Engineer: The target is an IS200/IS605 family transposase from bacteria: MGSTLSNLVFHVIFSTKNREPLINPKLCNALYGHIGGIIKSESAILLQIGGMPDHIHIVLKLKPVHSLSEIMKKLKGRSSKWVNEQAFLNERFSWQEGYGAFTVSESQIGAVVQYVKNQKSHHQNLSYKEEFTQFLKHHRVEFEERFLFT

The starting binder is a 66-residue minibinder: NPPVEAKLDGKTLTVILKKDGKKEVLEFPDEKIAKLAYDVMKEAIEKGTEEEVFNMLKFIKKQFAQ

Here is the predicted structure of the unmutated complex.
């Protein structure tokens, strides 16, 4: 019998510091690949990554032994350090403090993955702020707006 | 001829099941969120299976609708 049987899927959302639109197309491809490598190195599974220049969506599957907070700390810390060591930007890259994390039921994984995959077309007129607020409200997460987008 | 149609009018998204003509009428907080929902549904209708379309409708309804 070895492992616990589980299906723990999370949709995680966070922005660059102050929602600065730093993730240009060249950085985007390299950054998403780097993040996927971090997730794989932690024995977690990346299901989908997507986003806009100012924010990122990640759908990932965890094991019961994983700490979501430890995974996110490593992911954000290592990826920001990596970006600043590259020559993609003329300014310092930082993530916001914190992140939103939402559970995804098995029947909804496909829909969430598809939603995350096509973020560019979805945000032609909708801001990250507007989108994230809807996710918090739907998941009944209490929040104060002054603390969300730092 | 897709089995599901989506129609957008301001803040209202109407999804019509062609099989029996049943409607889902969804209201959204504003026109921008309604447009997002419409674009996501149109994508699913054009590219997805019937099951994928219904699952996307459930996602949109729960995540963005009033």
């Amino acid at each position: 019998m070895g492992s616990t049987l589980s299906n723990l899927v999370f949709h995680v959302i966070f922005s660059t510091k102050n929602r600065e639109p730093l993730i240009n197309p060249k950085l985007c491809n390299a950054l998403y690949g780097h993040i996927g490598g971090i997730i794989k190195s932690e024995s977690a599974i990346l299901l989908q990554i997507g986003g806009m220049p100012d924010h990122i969506h990640i759908v990932l599957k965890l094991k019961p032994v994983h700490s979501l907070s430890e995974i996110m700390k490593k992911l954000k810390g290592r990826s920001s350090k990596w970006v600043n060591e590259q020559a993609f930007l003329n300014e310092r890259f930082s993530w916001q403090e914190g992140y939103g994390a939402f559970t995804v039921s098995e029947s909804q994984i496909g829909a969430v993955v598809q939603y995350v995959k096509n973020q560019k077309s979805h945000h032609q007129n909708l801001s990250y702020k507007e989108e994230f607020t809807q996710f918090l409200k739907h998941h009944r997460v209490e929040f104060e707006e002054r603390f969300l987008f730092t | 001829n897709p089995p599901v149609e989506a129609k957008l009018d301001g803040k209202t998204l109407t999804v019509i099941l062609k099989k029996d003509g049943k409607k889902e009428v969804l209201e959204f907080p504003d026109e921008k969120i309604a447009k997002l929902a419409y674009d996501v549904m149109k994508e699913a209708i054009e590219k997805g299976t019937e099951e994928e379309v219904f699952n996307m409708l459930k996602f949109i309804k729960k995540q963005f609708a009033q």

Where do they meet?

Analyst: Binder helix 1 lies along target Y115, N118, H122, N125, E130 and Q134. Helix 2 covers Q108, A111, V112, Y115, F135 and H138. All structures and outcomes here are computed predictions, with no assay behind them.

Engineer: Binder K32 touches target N125 and forms a salt bridge with E130, I33 touches Q134, and L36 touches H122. How does K32I+I33L+L36Y change binding?

Analyst: Predicted binding stays about the same, but the binder docks differently. I32 meets target P25 and K26, L33 meets N24, and Y36 hydrogen-bonds to the P21 backbone. That says little about the original site. The starting binder remains the parent sequence, our best so far.

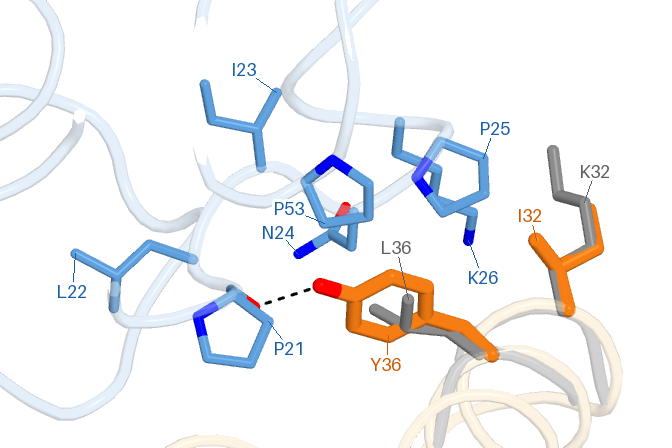
L36Y and K32I near target P21, N24, P25 and K26, with the old binder overlaid on the new pose; old side chains are gray, new ones orange and target residues blue. Here and below, any dashes link polar atoms that lie close in one sampled model; the text follows the consensus of the predictions, so the two can differ.

Engineer: Does K32F, replacing just that salt-bridging lysine, make the association less stable?

Analyst: Yes, far less in the prediction, with no reliable placement of the binder. Phenylalanine cannot pair with target E130, which probably matters in this pose.

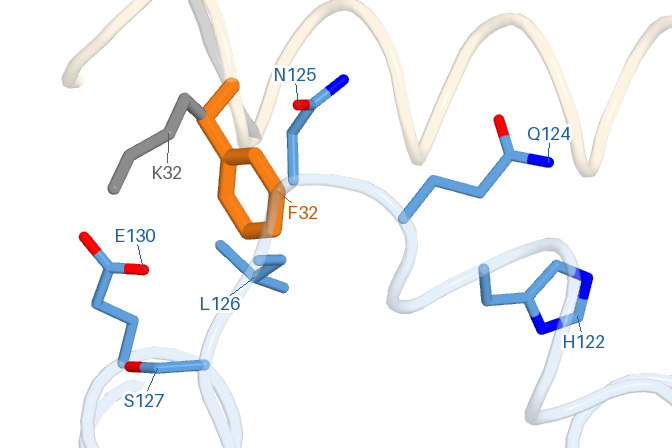
K32F overlaid on the parent pose, near target N125 and E130.

Engineer: Binder L36 touches target H122, E43 hydrogen-bonds to H122 and touches N118, and M56 lies against A111 and Q114. How does L36Q+E43F+M56A rank against the parent sequence?

Analyst: The parent is predicted to bind far more strongly, and the variant has no dependable pose. Lost hydrophobic bulk or the lost hydrogen bond could be responsible.

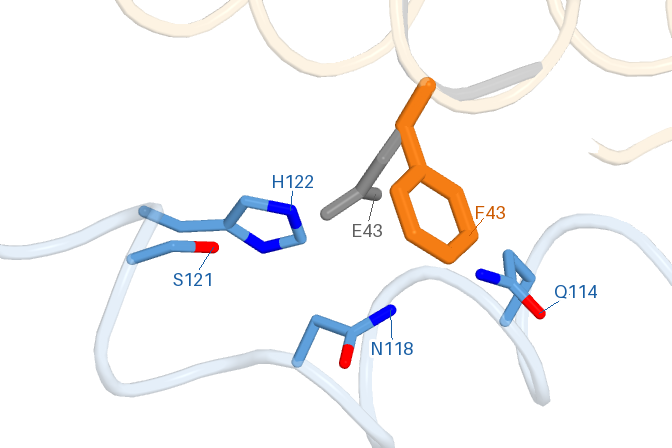
E43F overlaid on the parent pose, near target N118 and H122.

Engineer: E43T+M56Y+Q63M changes two of those again, plus Q63, which touches target F135 and H138 and hydrogen-bonds to the Q134 backbone. What happens to binding?

Analyst: Predicted binding erodes sharply, and placement is uncertain. Threonine may be too short to reach H122, but the substitutions cannot be judged separately.

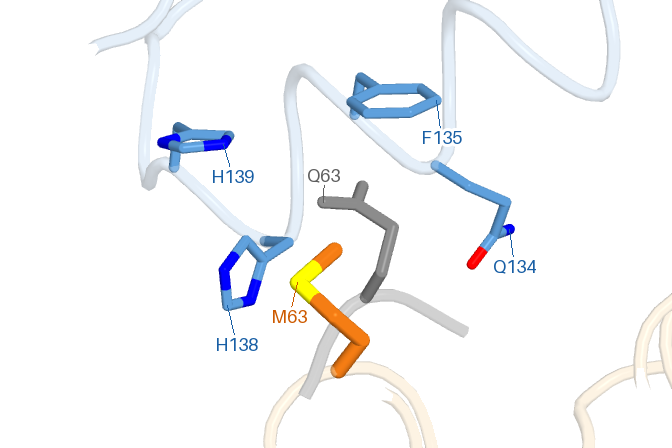
Q63M overlaid on the parent pose, near target Q134, F135 and H138.

Engineer: Binder F59 sits among target A111, V112, Y115 and F135, its backbone hydrogen-bonded to Q108. Does F59Q destabilize the complex?

Analyst: Yes, the modelled association becomes much less stable, without a trustworthy pose. Glutamine is probably too polar and slender to replace a ring on this hydrophobic patch.

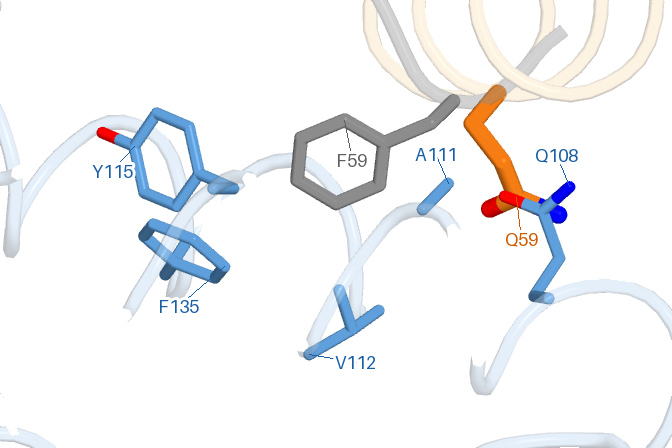
F59Q overlaid on the parent pose, near target A111, V112, Y115 and F135.

Engineer: Binder loop residue P29 grazes target Q134, which I33 and Q63 also contact. Which binds more strongly, P29D+I33D+Q63F or the parent?

Analyst: The parent, by a wide predicted margin; the variant's docking is unresolved. The new aspartates might repel target E130, though F63 could also contribute.

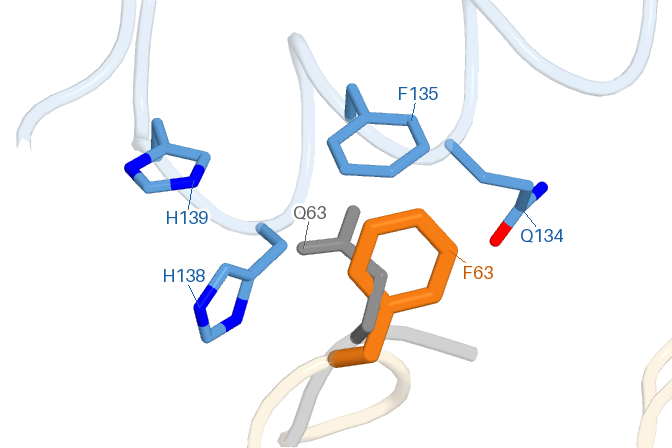
Q63F overlaid on the parent pose, near target Q134, F135 and H138.

Engineer: What does M56D alone do, where methionine rests against target A111 and Q114?

Analyst: It greatly weakens predicted binding and leaves no credible pose. Burying a short, charged side chain against alanine is likely costly.

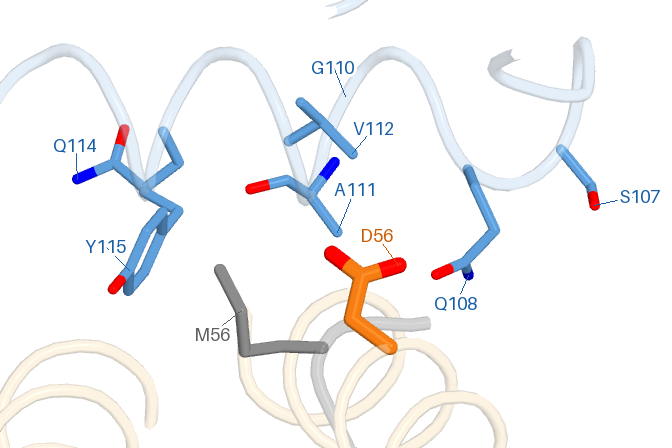
M56D overlaid on the parent pose, near target A111 and Q114.

Engineer: Binder V40, in helix 1, touches target Y115 and H122. Does V40Y make the association less stable?

Analyst: No, it is predicted to become more stable. Tyrosine keeps those neighbors, reaches H123, and hydrogen-bonds to H123 and the Y115 backbone. A ring tipped with a hydroxyl seems to suit this aromatic yet polar spot. Helix 2 gains contacts at target S107 and Q108 while losing some at Q114 and F135. This variant becomes the parent sequence.

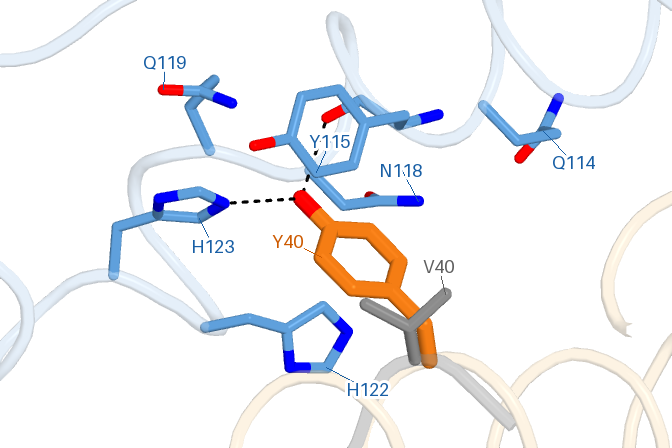
V40Y near target Y115, H122 and H123.

Engineer: Binder K32 now touches target N125 and L126 while pairing with E130, Y40 has those hydrogen bonds, and K58 touches Q108. Where does K32F+Y40V+K58H rank?

Analyst: Far below the parent in predicted binding, with no settled pose. It undoes the tyrosine gain and repeats the unfavorable K32F, so K58H's own effect is unknown.

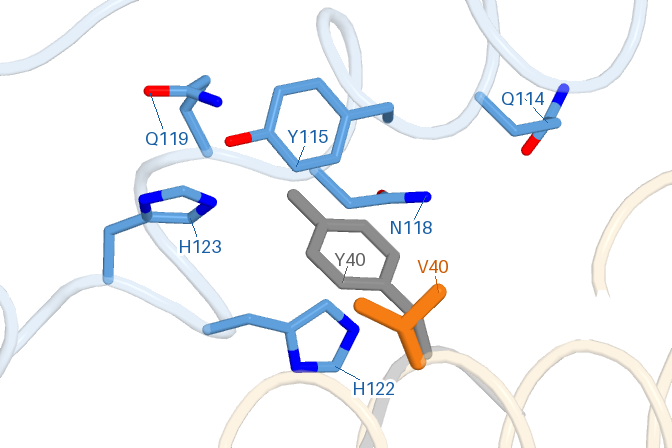
Y40V overlaid on the parent pose, near target Y115, H122 and H123.

Engineer: Binder N55 hydrogen-bonds with target S107 and Q108, F59 covers A111, V112 and Y115, and Q63 touches F135 and hydrogen-bonds with H138 and H139. How does N55F+F59Y+Q63H affect binding?

Analyst: Expected binding drops steeply, and the pose is unreliable. F55 cannot make a side-chain hydrogen bond, and Y59 may bury a hydroxyl, but neither effect is isolated.

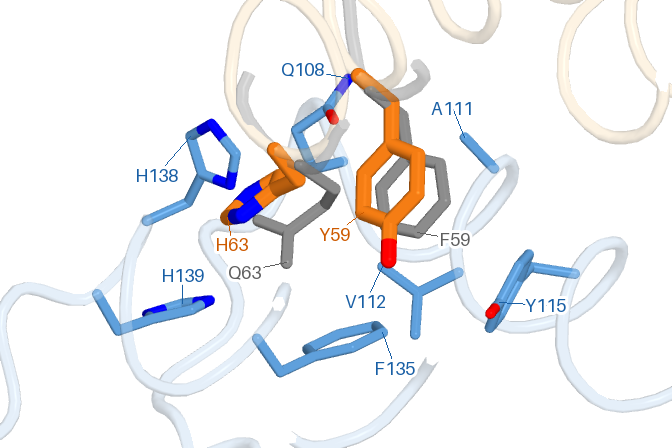
F59Y and Q63H overlaid on the parent pose, near target V112, Y115, F135 and H138.

Engineer: Y40I+Q63F+F64L replaces the tyrosine beside target H123, the glutamine beside H138, and F64, which contacts Y115 and Q134. Is the complex less stable?

Analyst: Yes, much less in the prediction, with no convincing arrangement. Losing the tyrosine's hydrogen bonds is plausibly part of it, as is losing the ring at 64.

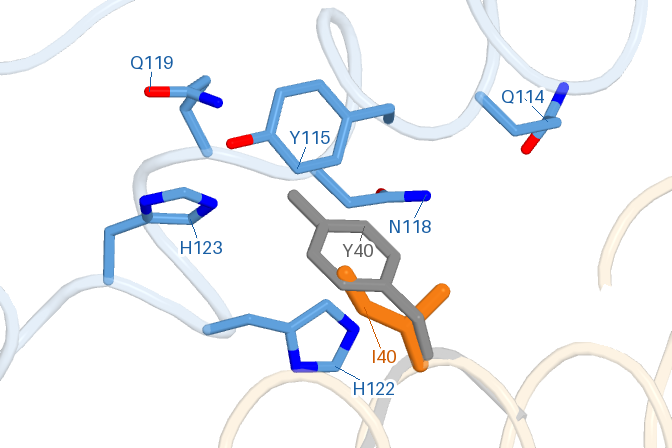
Y40I overlaid on the parent pose, near target Y115, H122 and H123.

Engineer: Binder D39 touches target H122, K62 just brushes H138, and Q63 contacts F135, H138 and H139. Rank D39G+K62S+Q63V against the parent.

Analyst: The variant appears stronger in the prediction and becomes the parent sequence. G39 hardly reaches H122, the S62 backbone hydrogen-bonds to H138, and V63 nestles against Q134, F135 and H138. Binder F59 regains F135, while the N55–S107 and K58–Q108 contacts go. Smaller side chains may let helix 2 seat better, though no single substitution can take the credit.

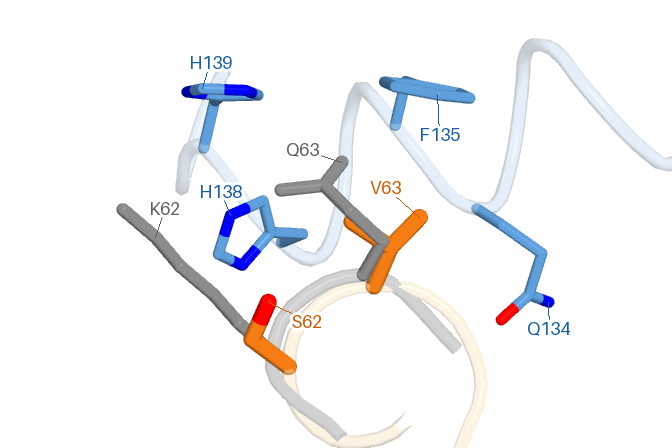
Q63V and K62S near target Q134, F135 and H138.

Engineer: Binder L36 now lies against target H123 and L126, Y40 against Y115, H122 and H123, and V63 against Q134, F135 and H138. What does L36M+Y40M+V63R do?

Analyst: It erodes predicted binding badly. M36 touches H122 and L126, M40 keeps Y115 and H122 without the hydrogen bonds, and R63 hydrogen-bonds with H138 and H139. Both R63 and binder F59 are clear of F135. The new polar contacts apparently do not repay these losses.

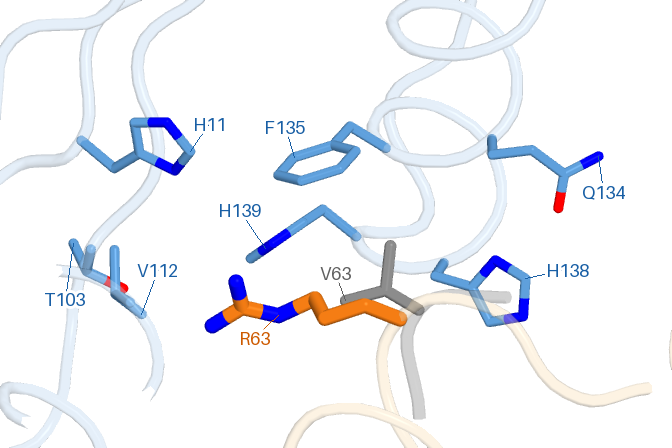
V63R near target F135, H138 and H139.

Engineer: K32R+L36N+Y40E changes the lysine paired with target E130, the leucine against H123 and L126, and the tyrosine bonded to Y115 and H123. Does stability fall?

Analyst: Yes, predicted stability falls a long way. R32 keeps the salt bridge, N36 hydrogen-bonds to N125 and the H122 backbone, and E40 bonds to Q114 and N118. Hydrogen bonds seem a poor exchange here for the leucine's and tyrosine's packing.

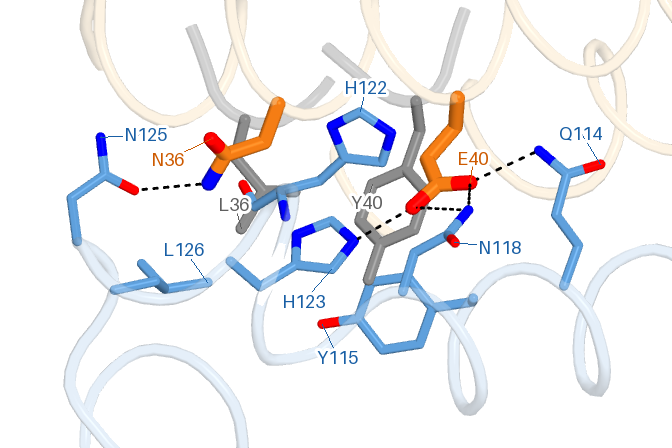
Y40E and L36N near target Q114, N118, H122 and N125.

Engineer: Binder E52, in helix 2, has no lasting target contact. Which ranks higher, E52Q or the parent?

Analyst: Neither; their predicted binding looks equivalent. Q52 also stays off the target, so this charge probably matters little. The parent is kept.

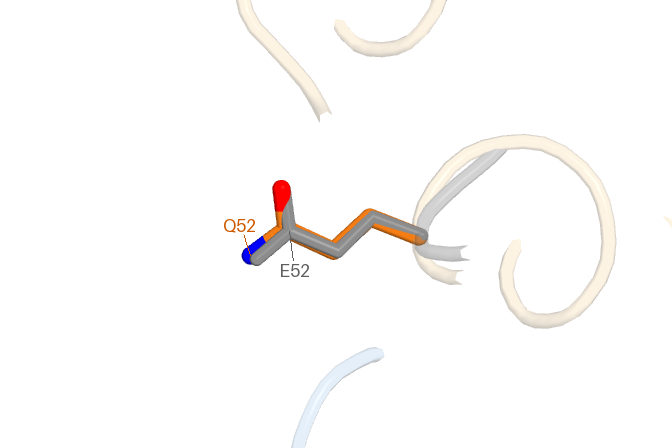
E52Q, with no target residue close enough to draw.

Engineer: Binder M56 now touches only target A111. How does M56Q change binding?

Analyst: Predicted binding weakens greatly, with no clear pose. Glutamine is neutral and close to methionine in size, so, taken with M56D, this suggests a need for nonpolar character.

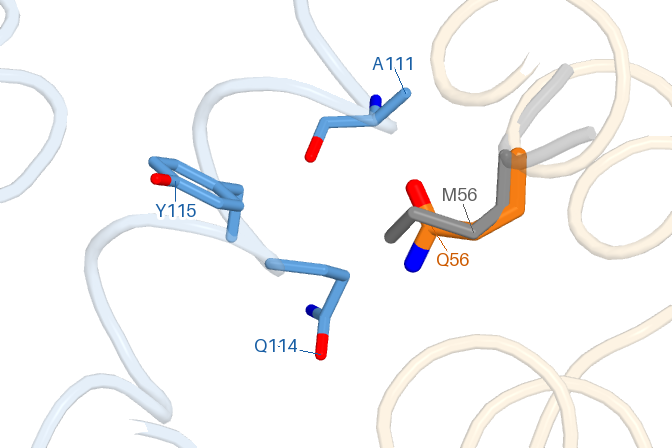
M56Q overlaid on the parent pose, near target A111.

Engineer: Does Y40Q, replacing just the ring against target Y115, H122 and H123, make the association less stable?

Analyst: Yes, far less in the model, and the docking is uncertain. Glutamine can hydrogen-bond, but probably lacks tyrosine's reach and broad packing surface.

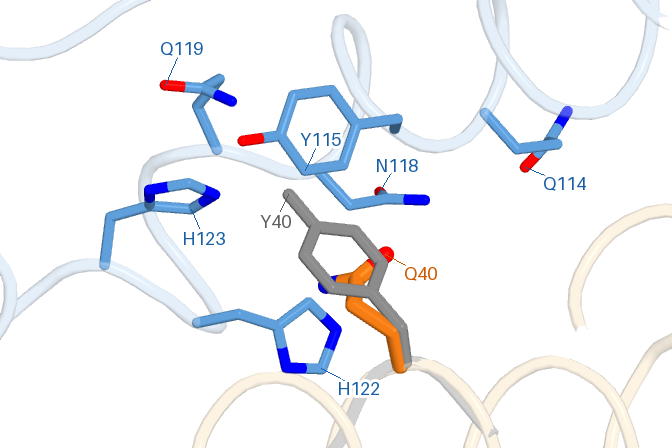
Y40Q overlaid on the parent pose, near target Y115, H122 and H123.

Engineer: And with binder L36 against target H123 and L126, how does L36R rank?

Analyst: The parent is expected to bind much more strongly, and the variant cannot be placed reliably. A long, charged side chain likely fits poorly in this partly hydrophobic spot.

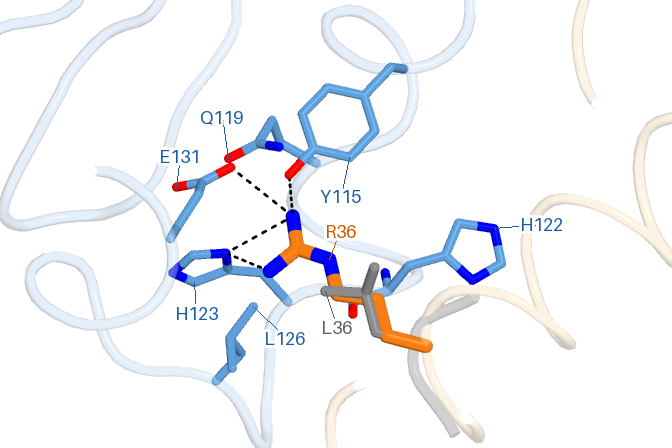
L36R near target H122, H123 and L126.

Engineer: Binder V63 sits against target Q134, F135 and H138. What does V63L do to binding?

Analyst: It sharply reduces predicted binding and leaves the pose in doubt. Leucine is also hydrophobic, so shape may be the issue. The longer glutamine is accommodated earlier, so size alone cannot explain it.

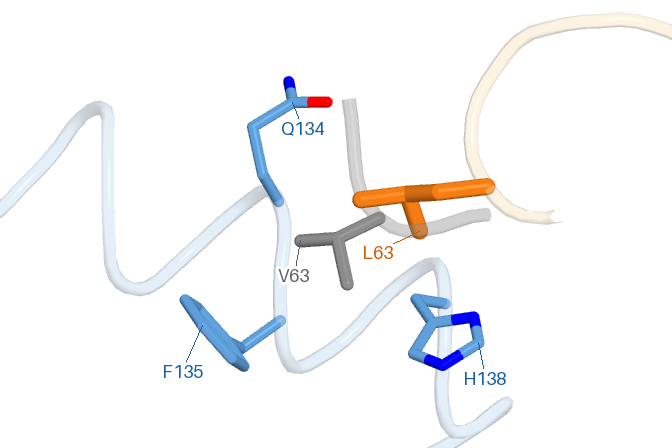
V63L overlaid on the parent pose, near target Q134, F135 and H138.

Engineer: Which design is best overall?

Analyst: The one carrying D39G+V40Y+K62S+Q63V, predicted to bind far better than the start, with a confidently modelled interface: NPPVEAKLDGKTLTVILKKDGKKEVLEFPDEKIAKLAYGYMKEAIEKGTEEEVFNMLKFIKSVFAQ

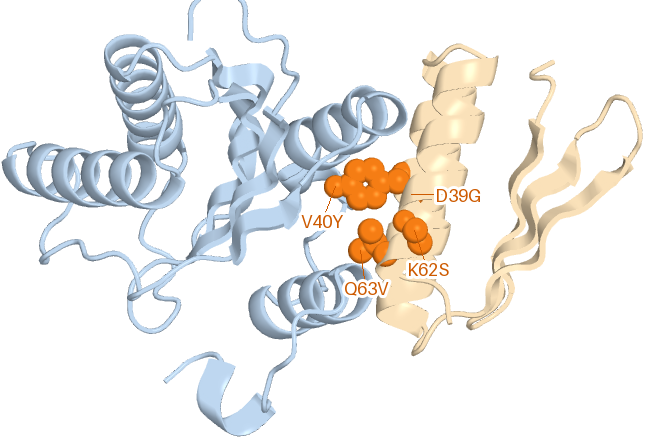
The final complex, with the target pale blue, the binder pale orange and side chains that differ from the start as orange spheres.

Engineer: What does this target want from a binder?

Analyst: On helix 1, the predictions favor a positive charge at 32 for target E130, leucine at 36 against H123 and L126, and tyrosine at 40, combining packing with hydrogen bonds to H123 and the Y115 backbone. On helix 2, they favor nonpolar M56 against A111, aromatic F59 over A111, V112, Y115 and F135, and compact V63 beside F135 and H138, the last arriving together with G39 and S62. Binder I33, E43, N55 and F64 also contact the target, but are never changed alone.

The predictions argue against phenylalanine at 32, arginine at 36, glutamine at 40, 56 or 59, aspartate at 56, and leucine at 63. Broadly, they favor hydrogen bonds that add to close packing over those that replace it.